Engineer: How does a helical minibinder grip a site where exposed hydrophobic side chains lie among lysine and arginines? The target is an AlpA family phage regulatory protein from a Burkholderiales bacterium.

Target sequence: MDALLRTPEVLTWYPKGKSAFYVDVRDGLFPAPVRLGLRSVAWPASEVEAIVQARIRGATDAEIRDLVRELHAKRLTAGLEREAA

Starting binder: GLSKKQLDELTMELYDALLVLRMRYGERSKEAAKAAFDAVPEIDLNELPPSEINAALDAAKEKLAGKSAETRRILNEMIDELKSIAREFVRANQ

This is the structural model for those sequences.
């Protein structure tokens, strides 16, 4: 089961300064958030893990941008797959 | 003033608001919204005293001189909302 992480929680796993993190999201090097409300955002924990692991593997910026696009595409079917009971 | 913890919270709220505003304005014009939001990170909110945030946001308006009217309008609306968030935060925490 996936969880939604607020910005402080994301920065525990992705230890960048706030402005550098915002720039990564802006530049497609980190996934765009999911809106929770008028001023609230969060990120799926599985997506944060995928980016962290890509950085650990030494992925290039181009590879990270490709991964971000893949993660966004997967959101379109989130929760629509049935699991065996 | 605000404590260091409160200042960190405000900064995070402002960055969260920037992300929401980018999504919202991108529905109107992706090109203009991208141009406006590309200019905002030149203001490093982590490096400014909170008392200077309003002045820094106003200075960002000057960096967009020569941009389209739609880009300037989007930036002005965004800056006004960020200022409103900062005022509300200060009042709520005093």
């Amino acid at each position: 089961m996936d969880a939604l992480l607020r910005t402080p929680e994301v920065l525990t796993w992705y230890p960048k300064g706030k402005s550098a993190f915002y720039v990564d999201v802006r530049d497609g090097l980190f996934p765009a958030p999911v809106r929770l409300g008028l001023r609230s955002v969060a990120w799926p924990a599985s997506e944060v893990e995928a980016i962290v692991q890509a950085r650990i593997r030494g992925a290039t910026d181009a590879e990270i941008r490709d991964l971000v696009r893949e993660l966004h595409a997967k959101r379109l079917t989130a929760g629509l797959e049935r699991e065996a009971a | 003033g605000l404590s260091k913890k409160q200042l960190d919270e405000l900064t995070m709220e402002l960055y969260d608001a920037l992300l929401v505003l980018r999504m919202r304005y991108g529905e109107r014009s992706k090109e203009a919204a991208k141009a406006a939001f590309d200019a905002v990170p030149e203001i490093d909110l982590n490096e400014l005293p909170p008392s200077e945030i309003n002045a820094a946001l106003d200075a960002a308006k000057e960096k967009l001189a020569g941009k389209s009217a739609e880009t300037r309008r989007i930036l002005n609306e965004m800056i006004d909302e960020l200022k409103s968030i900062a005022r509300e935060f200060v009042r709520a925490n005093q």

Analyst: It must cover the nonpolar surface while accommodating those charges. The starting binder lays its first helix across the site, with the second and fourth at the edges. Every structure and outcome here is a computational prediction, not a measurement.

Engineer: The first step mutates the binder with L19K and E88M. L19 nestles among target Y22, V25, P33, V41 and W43, while E88 pairs with target R39. What happens?

Analyst: A large predicted loss, so the starting design stays the parent, our best so far. The variant has no reliable placement. Burying a charge is probably costly, though a salt bridge is removed too.

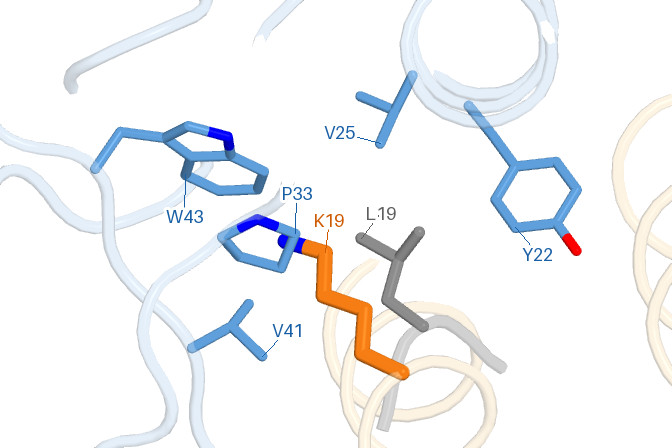
L19K overlaid on the parent's pose near target Y22, V25, P33, V41 and W43, with the old side chain gray, the new orange and target residues blue. Here and below, any dashes link polar atoms that lie close in one sampled model; the discussion ignores those that don't recur across predictions.

Engineer: What about R24E with L45Q? R24 grazes target L38, and L45 has no lasting contact.

Analyst: The pair comes out ahead in the prediction and becomes the parent. E24 forms a salt bridge with target R35, and binder D44 gains one with target K18. Q45 makes no regular contact. Charge reversal plausibly suits this basic edge, but neither mutation appears alone.

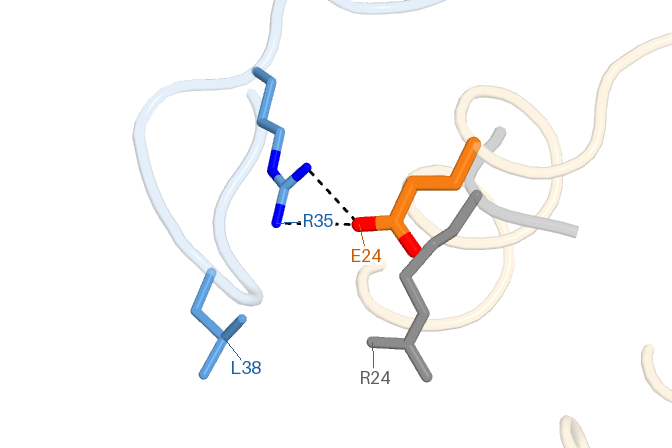
R24E beside target R35 and L38.

Engineer: Next come D8F and E81N. D8 pairs with target K18, and E81 with target R39.

Analyst: This variant is predicted to bind far more weakly and is dropped. Its position is uncertain; removing two acidic partners of target charges is the likely cause.

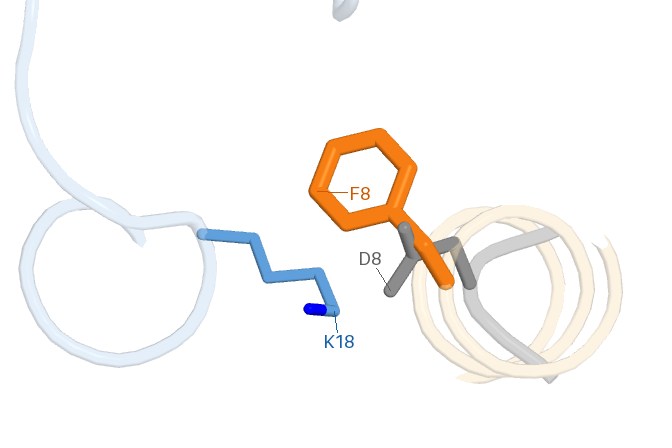
D8F near target K18.

Engineer: And M12K, where methionine rests against target T7, P8 and K18?

Analyst: It falls far behind in the prediction, so M12 stays. Lysine only brushes those residues and target Y22. It probably sacrifices nonpolar packing while bringing positive charge near target K18.

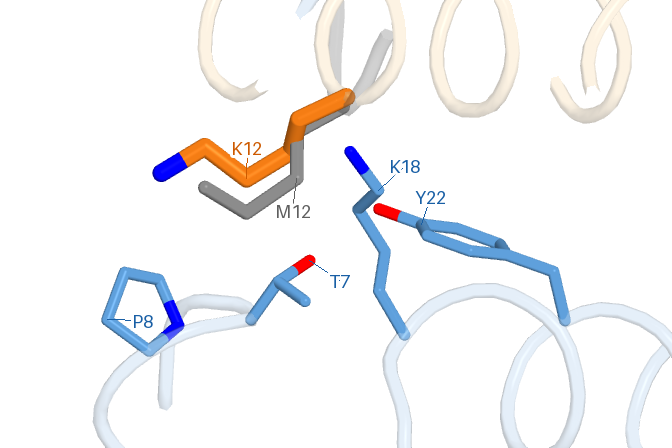
M12K with target T7, P8, K18 and Y22.

Engineer: P41Y replaces a second-helix proline that just reaches target S19. How does it fare?

Analyst: It brings a large predicted gain and is carried forward. Y41 lies against target S19 and V23, binder F37 also reaches V23, and binder Q45 hydrogen-bonds to S19. Although the first helix loses some contacts, the larger ring seems to engage the second more fully.

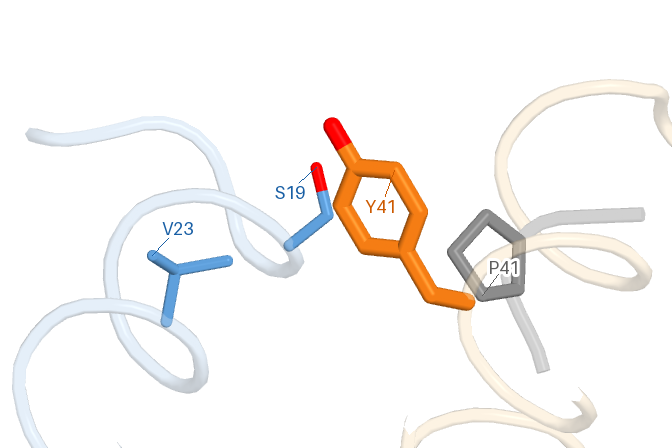
P41Y beside target S19 and V23.

Engineer: Now M23L and I85W. M23 touches target P33 and R35, and I85 leans on target R39.

Analyst: A predicted loss, leaving the parent unchanged. L23 keeps P33 but misses R35, while W85 still meets R39. Leucine's shorter reach may matter, though tryptophan could also contribute.

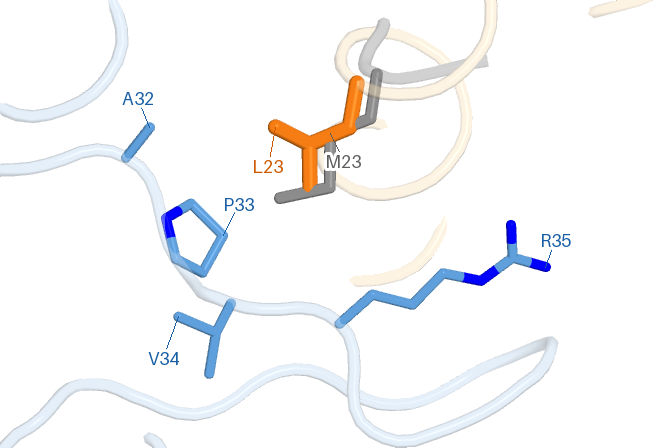
M23L near target A32, P33, V34 and R35.

Engineer: What does F37S do? That ring contacts target Y22, V23 and R26.

Analyst: The variant is predicted to bind more weakly, so F37 remains. Serine holds no steady contact, and binder Y41 and Q45 lose contacts too. The ring probably both covers the target and supports its neighbours.

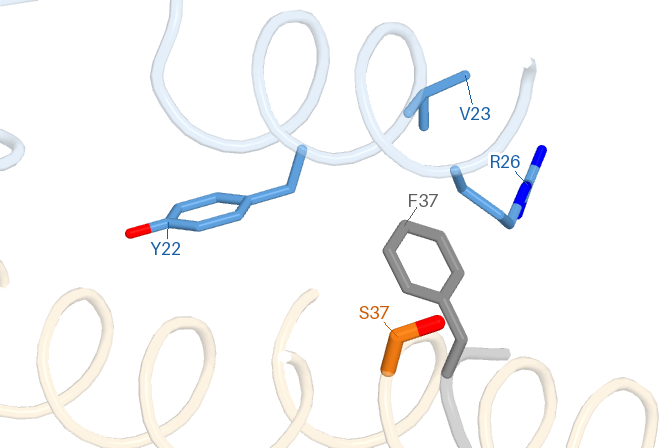
F37S with target Y22, V23 and R26.

Engineer: Consider R22W with M23F. In this parent, R22 has no persistent contact, and M23 meets target P33 and R35.

Analyst: They come out far behind in the prediction and are discarded. W22 reaches target R26, and F23 touches target A32 and P33 but not R35. Two adjacent rings may fit awkwardly, but the contacts hardly explain so large a loss.

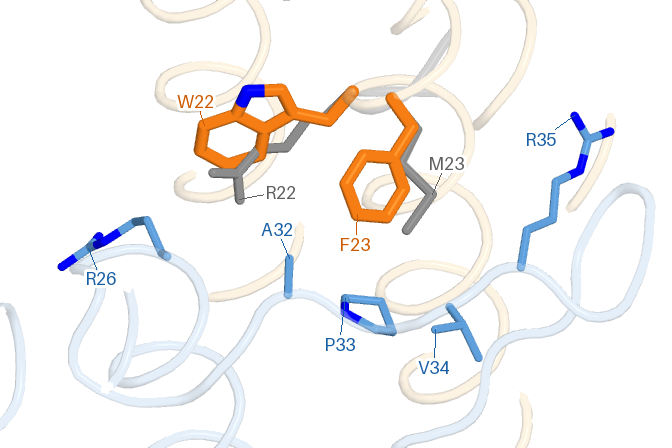
M23F and R22W near target R26, A32, P33 and R35.

Engineer: Then V20I and A69P? V20 sits against target R35 and R39; A69 is not a contact residue.

Analyst: The prediction is essentially level, and the parent stands. I20 adds target S40 and V41, while binder D16 loses its hydrogen bond to target T7. Those changes may offset each other; P69 stays off the interface.

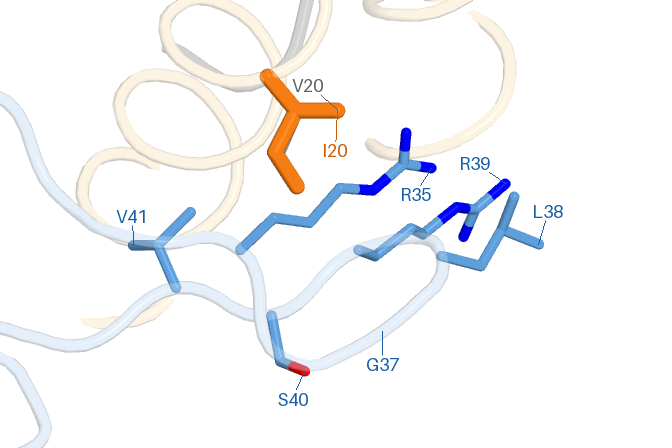
V20I beside target R35, R39, S40 and V41.

Engineer: L14M and A33F both change residues with no stable target contact. What follows?

Analyst: This design is predicted to bind more tightly and takes over as parent. F33 meets target R26, M14 stays out of contact, and a few first-helix contacts shift or disappear. Covering the arginine may help, although an indirect effect of M14 remains possible.

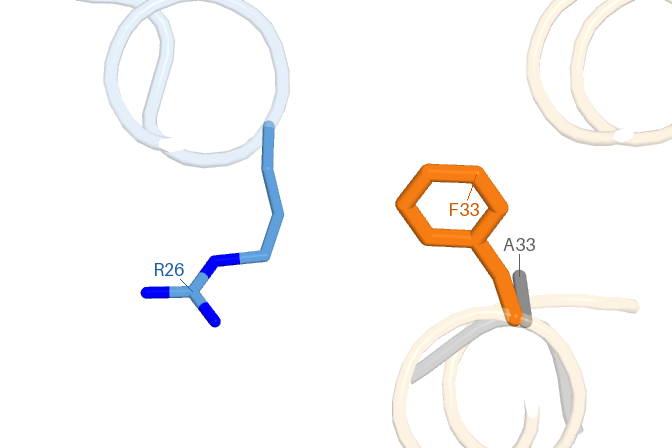
A33F beside target R26.

Engineer: How about Y15M with L19I? Y15 touches target Y22, and L19 touches target Y22, V25 and P33.

Analyst: The predicted loss is large, and neither is kept. M15 retains Y22, but I19 loses V25. Isoleucine branches closer to the backbone and may fill this patch poorly, though the missing ring could matter too.

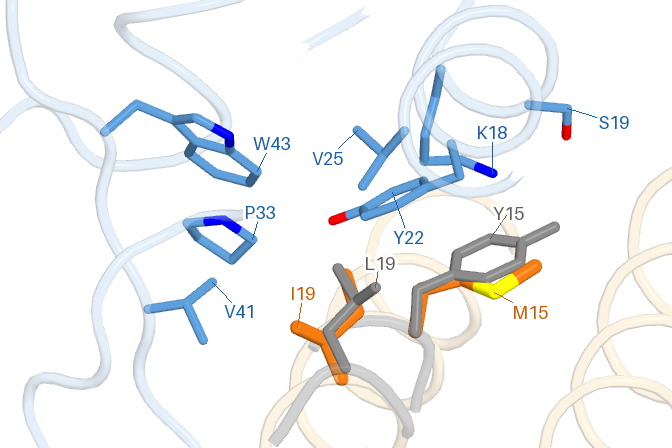
L19I and Y15M near target Y22, V25 and P33.

Engineer: Next are R22K and D44E. R22 skims target V25 and R26, and D44 pairs with target K18.

Analyst: No real predicted change, so the parent is retained. K22 makes no lasting contact and E44 keeps the salt bridge, although binder D8 loses its own. Preserving both charges may be enough here.

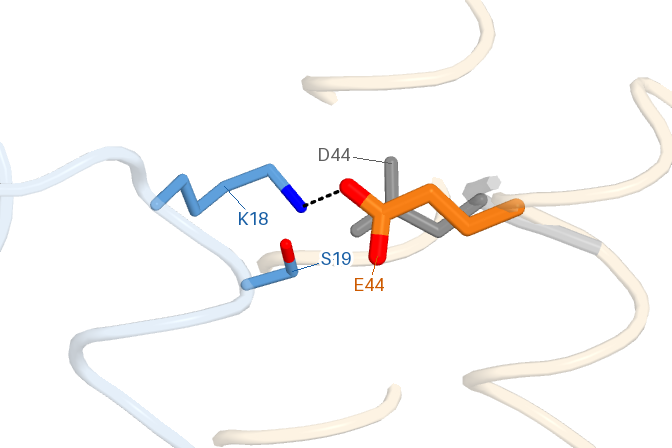
D44E near target K18 and S19.

Engineer: What if Y15M accompanies S84W? Y15 rests on target Y22, and S84 hydrogen-bonds to target R39.

Analyst: That comes out behind in the prediction and is set aside. M15 still meets Y22, and W84 lies against R39 without the hydrogen bond. Binder D8 and E88 lose their salt bridges. Weaker polar pairing may contribute, but the mutations cannot be separated.

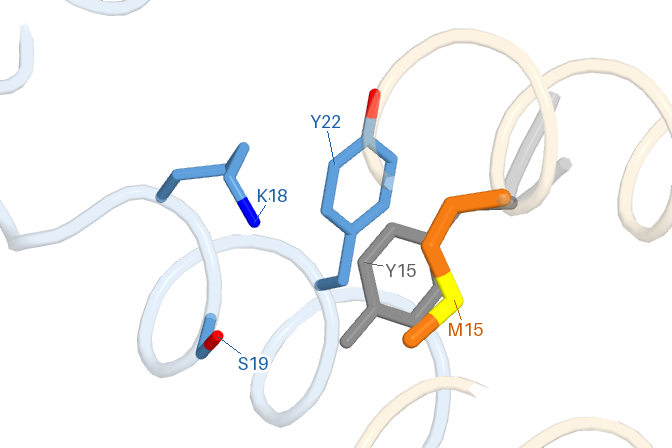
Y15M with target K18, S19 and Y22.

Engineer: And Y15I alone, again replacing the ring against target Y22?

Analyst: It is predicted to bind much more weakly, so tyrosine stays. I15 still touches Y22, but binder L19 loses target V25. Together with the methionine variants, this suggests that a broad ring seats the helix better than these aliphatic side chains.

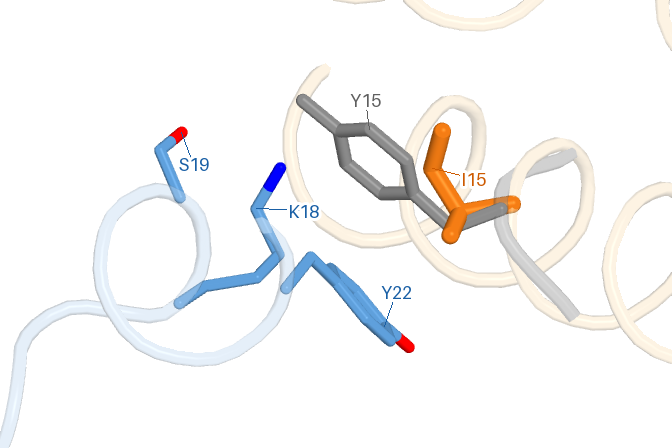
Y15I with target K18, S19 and Y22.

Engineer: Now M12L and V20H. M12 contacts target T7, P8, K18 and Y22; V20 contacts target R35 and L38.

Analyst: The result is a predicted loss, and the parent holds. L12 no longer reaches Y22. H20 touches R35 and target V41, and hydrogen-bonds to the backbone of target G37. That bond may not repay the lost methionine reach or the burial of a polar ring.

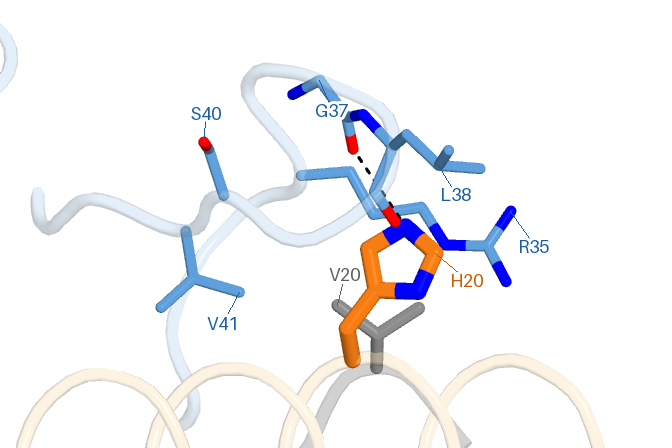
V20H near target R35, G37, L38 and V41.

Engineer: What about L19M with F37Y? L19 meets target Y22, V25 and P33, and F37 meets target Y22, V23 and R26.

Analyst: They land far behind in the prediction and are not adopted. M19 loses P33. Y37 hydrogen-bonds to the backbone of target S19 but leaves R26, as does binder D38. Either mutation could be disturbing the fit around target Y22.

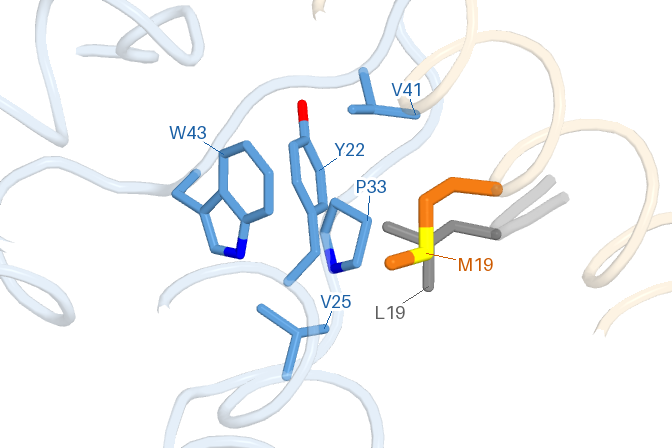
L19M among target Y22, V25, P33, V41 and W43.

Engineer: And F33L, replacing the ring against target R26?

Analyst: The prediction shows a rough tie, so F33 stays. Leucine also touches R26, suggesting that nonpolar bulk suffices here without aromaticity.

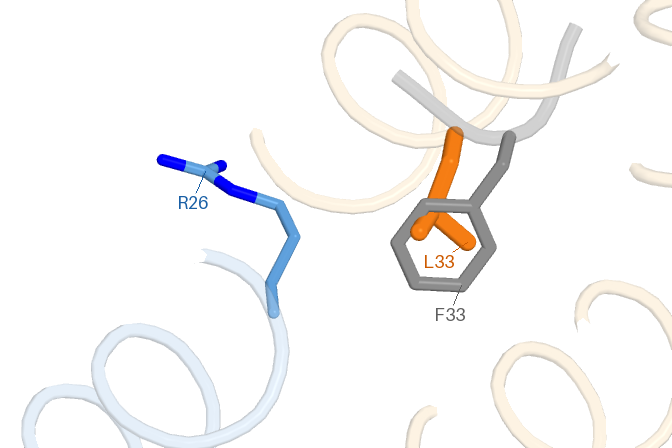
F33L beside target R26.

Engineer: Which design is best overall?

Analyst: The one carrying L14M, R24E, A33F, P41Y and L45Q. It is predicted to bind far more tightly than the start, with a confidently modelled interface.

Final binder: GLSKKQLDELTMEMYDALLVLRMEYGERSKEAFKAAFDAVYEIDQNELPPSEINAALDAAKEKLAGKSAETRRILNEMIDELKSIAREFVRANQ

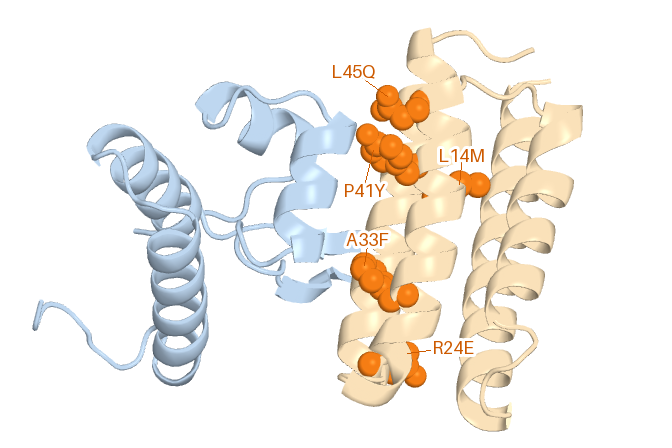
The final complex, with the target pale blue, the binder pale orange and side chains that differ from the start as orange spheres.

Engineer: So what does this target want from a binder?

Analyst: The predictions favor a nonpolar centre with an acidic rim. On the binder's first helix, that means methionine at 12 beside target T7 and P8, tyrosine at 15 against target Y22, and leucine at 19 against target V25 and P33. Position 19 and methionine 23 are only ever changed alongside other mutations, so those preferences are less certain. On the second helix, they favor F37 and Y41 over target V23, with phenylalanine or leucine at 33 against target R26.

Around that centre, binder D8 and an acid at 44 face target K18, binder D38 faces target R26, and binder E13, E81 and E88 face target R39. Binder E24 arrives in a predicted gain, but its salt bridge to target R35 is not evident in the final model. The predictions argue against putting lysine in the nonpolar centre, stripping away the rim's acids, or replacing the rings at 15 and 37 with smaller side chains.